A minibinder for the mango CUP-SHAPED COTYLEDON 2-like protein

A glutamate projects from a helix of the CUP-SHAPED COTYLEDON 2-like protein of mango (Mangifera indica), placing a negative charge beside a surface rich in aromatic rings. This surface is the target of a 68-residue minibinder. The structures and binding effects described here, however reasonable they look, are computed and have not been measured.

Target sequence: MDYFNSMGYRFHPTEDEIIHHFLESKMRDGTDFSTVIKEVDICSFEPWQLPEHSPFPSDDQEWYFFSAIAYKYAKSKRMERTTGAGSWRVTGKDREIYDENTGQLIGKRKTLVFYQGHGSNAIKTCWVIHEYHSETARYYQLLICSPFLLTFLFLF

Starting binder sequence: MPRPRVFVPTPPISGYRVFAALDGDEWTLYVYRIGSRRLRKFVVPADDPSEADLRRKIREAVAVVAAE

Co-folded model of the target and the binder:
């Protein structure tokens, strides 16, 4: 029996922890998180394939990944992230993340929604990524992928 | 093929934050002192995949971080 399968035992880092303790630790100290958070290229997988690449069981419907930033795309300032079946598109405003102690900007969160298909026929899906960027740990971003919880309830 | 078992957040231990995962017969613990940017990683045997064993291993890891 799994003694830890209560709702209070889920992995839920704060945004400050994501920036300071995951992203900065990975870049600065080379901390290996592969037991709990894998590095993936989200353009190499369709959203429905991402859960099987997470080391977590799927109980939480949230999956965490690191992604190395492709510098050739950063210079183009492109906001789309294309897969074989469609693309991730940035939606809404970026959320700025500030250090609680210093008040300094430490990172930002982007929200991406997956559109299946290409061109004018693309269809918005329920797949969402929250993409975290550190001001100082710029070689990696942390992704929280979630498909379903409220969007599926509205779409069923 | 074996996937890590549940990644379990623990309650704060007096000024510390701990993230834990059970992977096979090992606990992986990520520990930091609140206010510090330094994260420590520990990989220790899971003598018993129980809450009691996890709590003991967390106390040991926190004691190491506190002594630094």
């Amino acid at each position: 029996m799994d003694y830890f399968n209560s709702m209070g035992y889920r992995f839920h880092p704060t945004e400050d922890e994501i920036i300071h303790h995951f992203l900065e630790s990975k870049m600065r100290d080379g901390t290996d998180f592969s037991t709990v958070i894998k590095e993936v290229d989200i353009c190499s997988f369709e959203p429905w394939q991402l859960p099987e690449h997470s080391p977590f069981p799927s109980d939480d419907q949230e999956w965490y990944f690191f992604s190395a930033i492709a510098y050739k795309y950063a210079k183009s300032k492109r906001m789309e992230r294309t897969t074989g079946a469609g693309s991730w598109r940035v939606t809404g405003k970026d959320r700025e993340i500030y250090d609680e102690n210093t008040g300094q900007l430490i990172g930002k969160r982007k929200t991406l929604v997956f559109y299946q298909g290409h061109g004018s026929n693309a269809i918005k899906t329920c797949w969402v990524i929250h993409e975290y960027h550190s001001e100082t740990a710029r070689y990696y971003q942390l992704l929280i992928c979630s498909p379903f919880l409220l969007t599926f309830l509205f779409l069923f | 093929m074996p996937r890590p078992r549940v990644f379990v957040p623990t309650p704060p231990i007096s000024g510390y934050r701990v993230f834990a995962a059970l992977d096979g017969d090992e606990w992986t613990l990520y520990v930091y002192r609140i206010g510090s940017r330094r994260l420590r990683k520990f990989v220790v045997p899971a003598d018993d995949p129980s809450e009691a064993d996890l709590r003991r291993k967390i106390r040991e890891a926190v004691a190491v971080v506190a002594a630094e």

The glutamate is Glu17. In the starting model it forms a salt bridge with binder Arg17 and a hydrogen bond with binder Tyr32, while binder Phe19 lies against it and target Phe11, Pro13 and Phe22. Each mutant is built from and compared with the template, the best design up to that point.

The first mutant carries V8T, in a binder loop where valine touches target Phe4. Predicted binding is greatly improved, and this becomes the template. Threonine resembles valine in shape but has a hydroxyl, and it now makes a hydrogen bond to the backbone of target Arg10. Binder Phe7 leaves target Phe11, Val36 and Phe56, while binder Val6 gains Phe11 and binder Arg3 reaches Phe56 and Pro57. The new bond may anchor this segment in a better register.

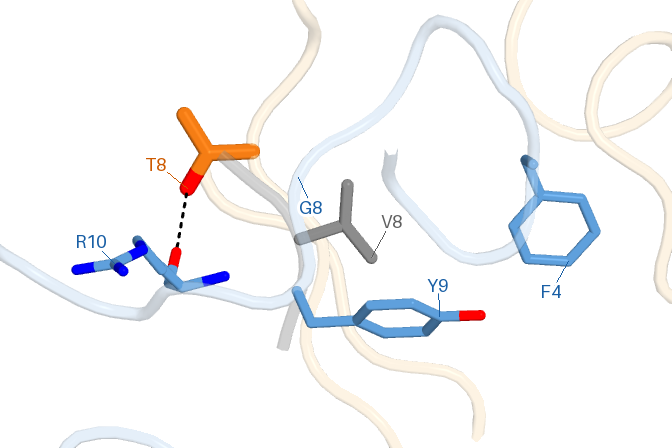
V8T near target Phe4, Gly8, Tyr9 and Arg10, with the old side chain gray, the new one orange and target residues blue. Each close-up shows one of several predicted models, with close polar atoms joined by dashes; the text counts only contacts that most of the models share.

R5K and Y32F are made together on binder strands. Arg5 rests against target Tyr9, and Tyr32 touches target His21 as well as bonding to Glu17. The mutant is expected to be a much weaker binder, and no reliable complex emerges. Phenylalanine lacks the hydroxyl that serves Glu17, a plausible cost, although the lysine may also contribute.

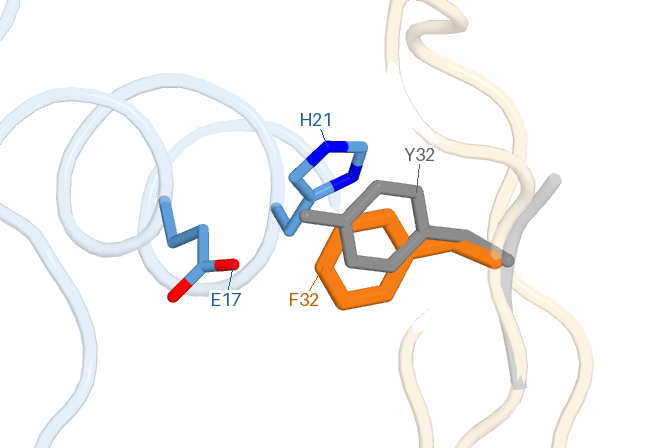
Y32F beside target Glu17 and His21.

The next mutant pairs Y30W with R55Y. Tyr30, on the third strand, lies against target Phe33 and Val36 and hydrogen-bonds to the backbone of Asp32; the helical Arg55 has no lasting target contact. The calculation strongly disfavors the pair. Tryptophan keeps the nonpolar contacts but loses the hydrogen bond, and binder Phe7 parts from target Tyr9. A larger ring may be no substitute for a well-placed hydroxyl, though R55Y could share the blame.

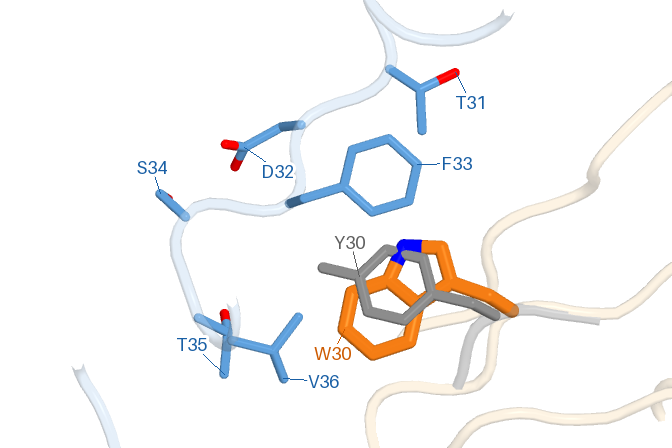
Y30W against target residues Thr31 to Val36.

S50P replaces a loop serine that only grazes target Phe4. Predicted binding is sharply reduced. The proline makes no persistent contact, and neighboring Glu51 loses target Met7, although binder Ala21 gains target Thr35 and binder Arg37 gains a backbone hydrogen bond to target Arg28. These small changes hardly explain the loss; proline may distort the entry to the binder's helix.

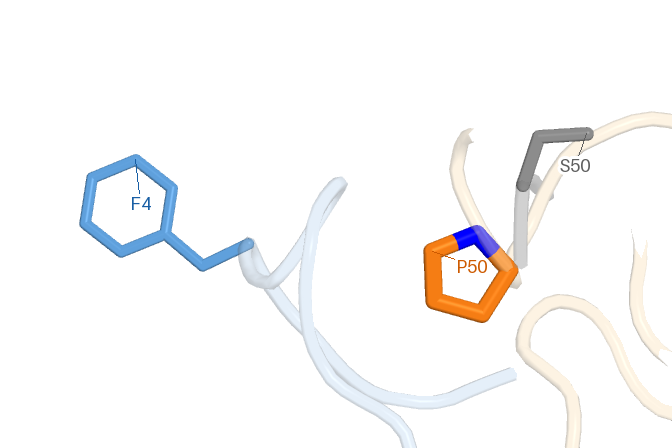
S50P near target Phe4.

Y30R, P49M and S50V together replace the tyrosine lying on target Phe33 and Val36 and two loop residues that brush Phe4. This mutant is heavily disfavored, with no dependable placement on the target. A flexible, charged arginine probably suits that nonpolar patch poorly, but the loop replacements cannot be cleared.

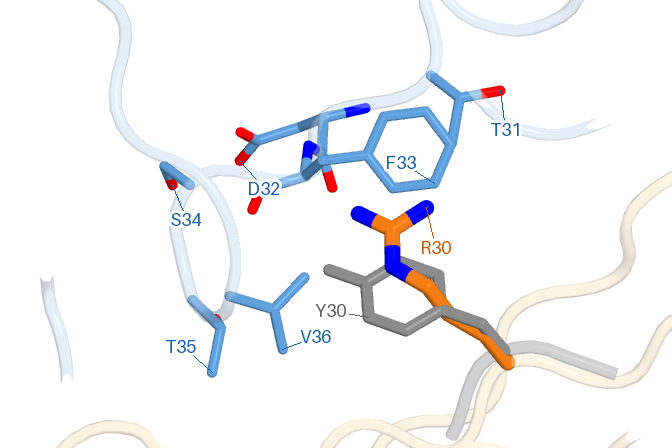
Y30R near target residues Thr31 to Val36, with the mutant superimposed on the template's pose.

Y32H alone changes the tyrosine that contacts target Glu17 and His21. A much weaker binder is expected, and the binding mode becomes uncertain. Histidine can form hydrogen bonds, but its shorter reach may leave Glu17 without this partner. Taken with Y32F, the result suggests that the site needs both the ring and the hydroxyl at its tip.

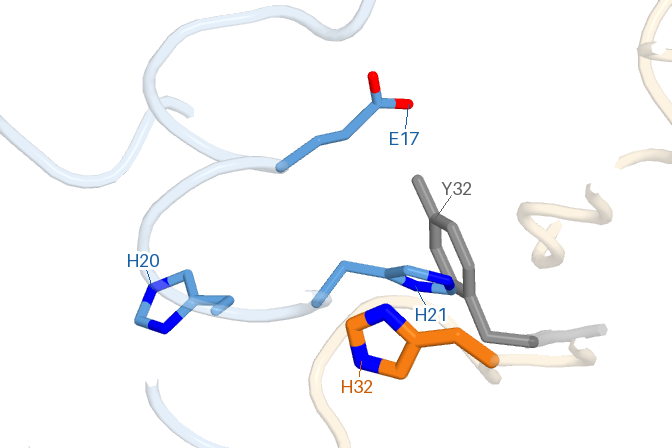
Y32H beside target Glu17, His20 and His21.

Another mutant combines F7L, L39Q and E51I. In the template, Phe7 touches target Phe4, Met7 and Tyr9; the loop residue Leu39 sits against target His21, Ser25 and Phe33; and the helical Glu51 touches target Phe4 and Met7 and hydrogen-bonds to Ser6. Predicted binding falls steeply, leaving no trustworthy pose. Losing an aromatic face, putting an amide among rings and removing a polar partner are all possible causes.

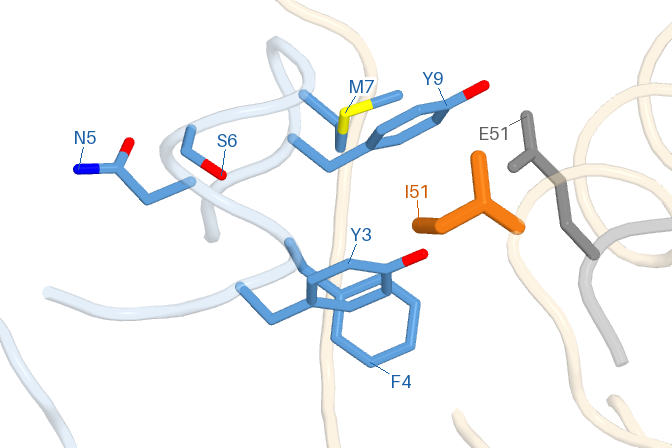
E51I near target Tyr3, Phe4, Asn5, Ser6, Met7 and Tyr9.

R3Y, T10V and L39F all fall in binder loops. Arg3 lies along target Phe56 and Pro57 and hydrogen-bonds to the backbone of Ser54, Thr10 has no regular partner, and Leu39 meets target His21, Ser25 and Phe33. The combination is strongly disfavored and yields no convincing complex. Tyrosine may not reproduce arginine's reach, or a rigid ring may crowd position 39; the effects cannot be separated.

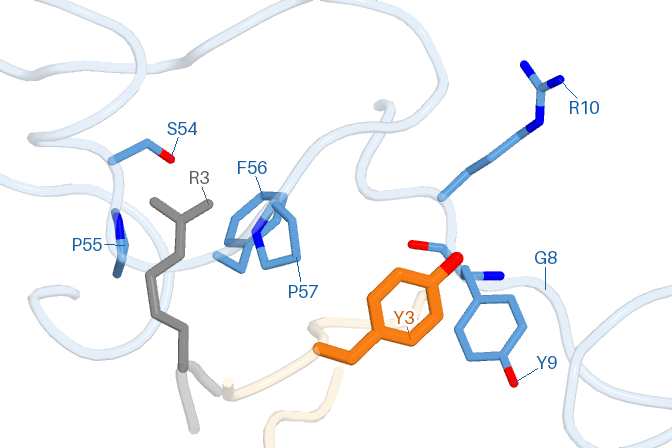
R3Y near target Gly8 to Arg10 and Ser54 to Pro57, with the mutant overlaid on the template's pose.

R5Y, Y32F and L39I alter the residues facing target Tyr9, Glu17 and Phe33, respectively. The result is expected to be a far weaker binder, and its position on the target is unresolved. The missing Tyr32 hydroxyl is again a suspect, and isoleucine's branch close to the backbone may fit less well than leucine.

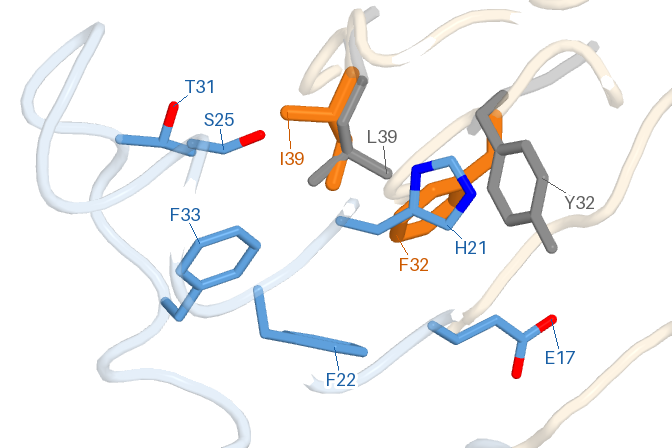
L39I and Y32F near target Glu17, His21, Phe22, Ser25, Thr31 and Phe33.

A21P, K41L and E51W come next. Ala21 lightly touches target Thr35 and Val36, Lys41 forms both a salt bridge and a backbone-directed hydrogen bond with target Asp32, and Glu51 meets target Phe4, Ser6 and Met7. Predicted binding is greatly reduced, with no credible docking. Proline can disrupt the second strand, leucine cannot pair with Asp32, and tryptophan adds considerable bulk, so any of them might be responsible.

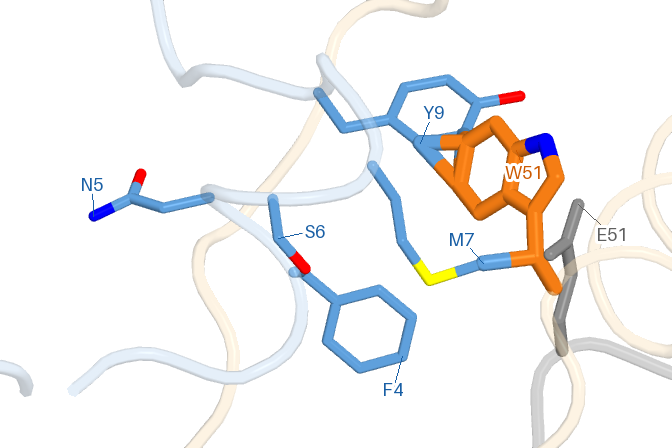
E51W near target Phe4, Asn5, Ser6, Met7 and Tyr9.

R37K and L39M share a binder loop. Arg37 touches and hydrogen-bonds to target His20 and forms salt bridges with Glu24 and Asp99, while Leu39 contacts target His21, Ser25 and Phe33. The calculation favors this mutant, which becomes the template. Lysine keeps the His20 contact and the Asp99 bridge, loses the His20 hydrogen bond and the Glu24 bridge, and bonds through its backbone to target Arg28. Methionine trades Ser25 for Phe22. Its flexible, unbranched, nonpolar chain may fit among the rings as glutamine, phenylalanine and isoleucine cannot, though neither replacement is tested alone.

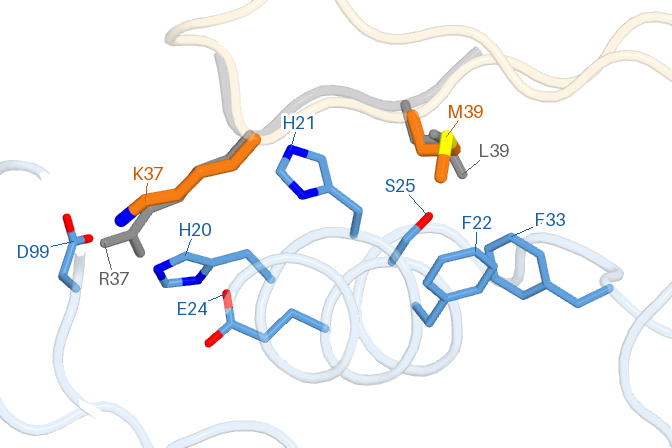
R37K and L39M among target His20, His21, Phe22, Glu24, Ser25, Phe33 and Asp99.

V6M lengthens a first-strand residue that sits against target Phe11, Val36 and Phe56. Predicted binding is essentially unchanged, and the template is retained. Methionine touches the same residues, while binder Arg3 loses hydrogen bonds to the target backbone at Pro51, Ser54 and Phe56. The patch appears to accept either side chain.

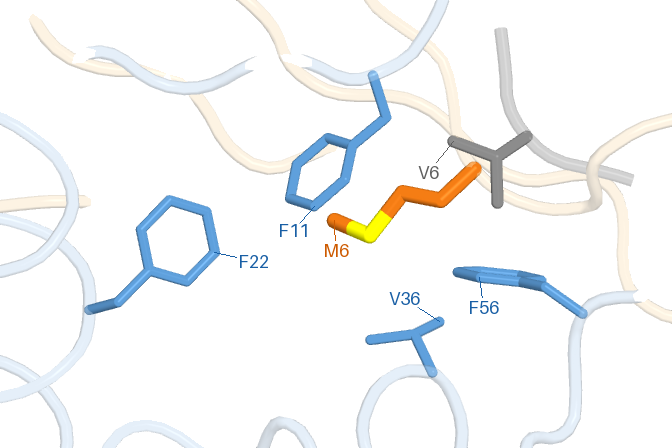
V6M against target Phe11, Phe22, Val36 and Phe56.

V6M is then combined with T10S and P49R. Val6 occupies the same patch as before, while Thr10 skims target Ser6, Met7 and Gly8, and Pro49 skims Phe4. This mutant is expected to be a stronger binder and becomes the template. The pose shifts: Met6 now lies along target Arg10, Phe11 and His12 and makes a main-chain hydrogen bond with Tyr9. Ser10 has no stable contact, Arg49 just reaches target Met7, and Arg3 again loses those backbone bonds. Since V6M alone is neutral, the gain seems to need one or both loop replacements, perhaps because they permit the new backbone pairing.

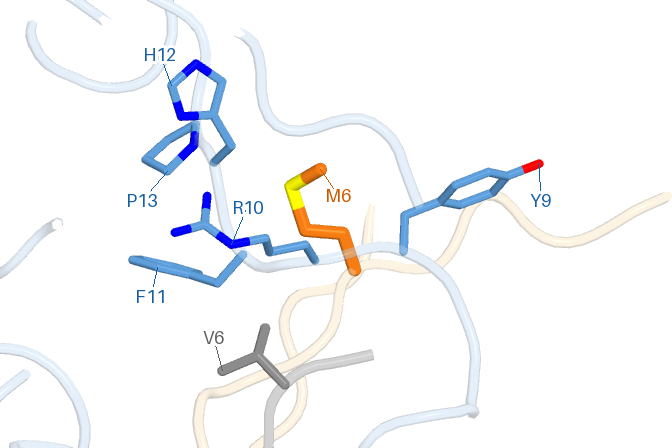
V6M along target Tyr9 to Pro13, with the previous binder superimposed on the new pose.

M1Q, A20V and Y30W form the next mutant. Met1 touches target Thr35 and Pro55, Ala20 has no consistent partner, and Tyr30 holds its place by target Asp32, Phe33 and Val36. Predicted binding drops markedly. The pose moves, Gln1 and Val20 make no lasting contacts, and Trp30 again keeps its packing without the hydrogen bond. Binder Met6 gains target Phe22 and Phe56, and Arg3 gains Pro57, but Met39 loses Phe22 and Lys37 loses its bond to Arg28. The recurrence points toward Y30W without isolating it.

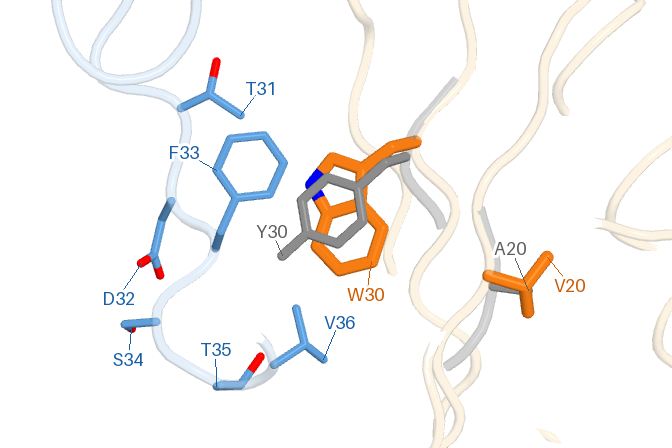
Y30W and A20V, with target residues Thr31 to Val36.

A21R replaces the small strand residue at the edge of target Thr35 and Val36. It is strongly disfavored by the calculation, and no well-defined complex forms. There is probably too little room here for a long, charged side chain.

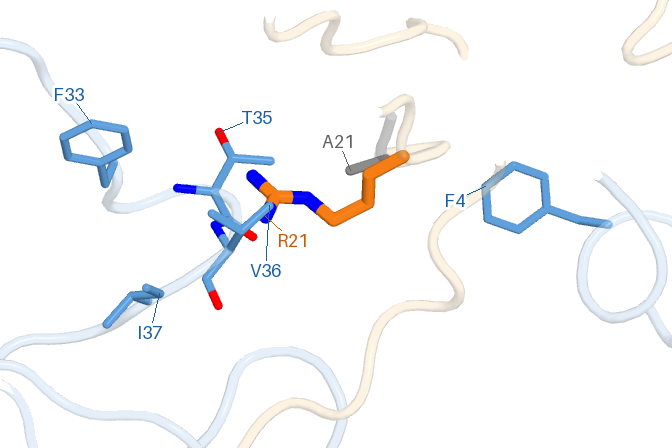
A21R near target Phe4, Phe33, Thr35, Val36 and Ile37, with the mutant placed on the template's pose.

R17Y and E51L replace the arginine paired with target Glu17 and the glutamate touching target Met7. The mutant is expected to bind far more weakly, and its pose is unreliable. Loss of the salt bridge is a likely cause, although every mutant with a hydrophobic residue at position 51 also fares badly.

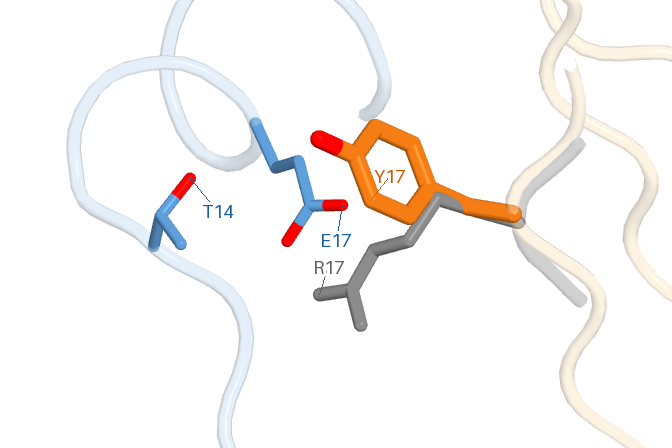
R17Y near target Thr14 and Glu17, with the mutant overlaid on the template's pose.

The best design overall carries V6M, V8T, T10S, R37K, L39M and P49R. Its interface is modelled with confidence, and its predicted binding is much improved over the start.

Final binder sequence: MPRPRMFTPSPPISGYRVFAALDGDEWTLYVYRIGSKRMRKFVVPADDRSEADLRRKIREAVAVVAAE

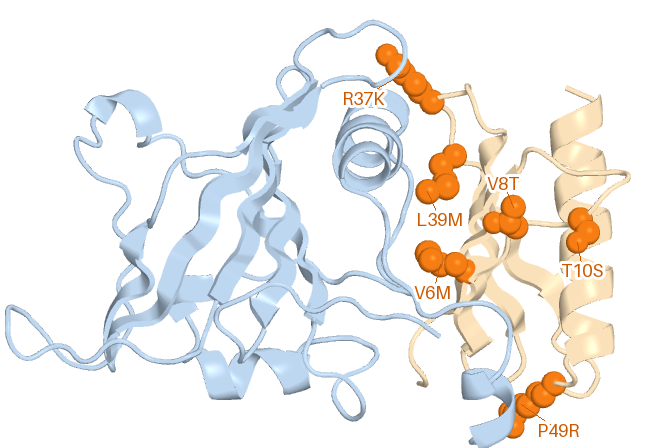
The whole final complex, with the target pale blue, the binder pale orange and side chains that differ from the start as orange spheres.

The predictions favor a binder that covers the target's rings while satisfying the polar groups around them. Target Glu17 is best met by Arg17 and Tyr32, with Phe19 alongside. Tyr30 covers target Phe33 and Val36 and, with Lys41, engages Asp32. A flexible nonpolar residue at 39 suits target His21, Phe22 and Phe33, together with a positive residue at 37.

At the binder's amino terminus, threonine at 8 gives the clearest single gain. In the final model, Pro4 and Met6 pair with the target backbone at Phe11 and Tyr9, and Arg3 forms salt bridges with target Asp60 and Glu62. The calculations argue against histidine at 32, a large charged residue at 21 and proline at 50. Less directly, because the evidence comes from combined replacements, they discourage giving up either tyrosine hydroxyl, removing the charges at 17 and 41, or making position 51 hydrophobic.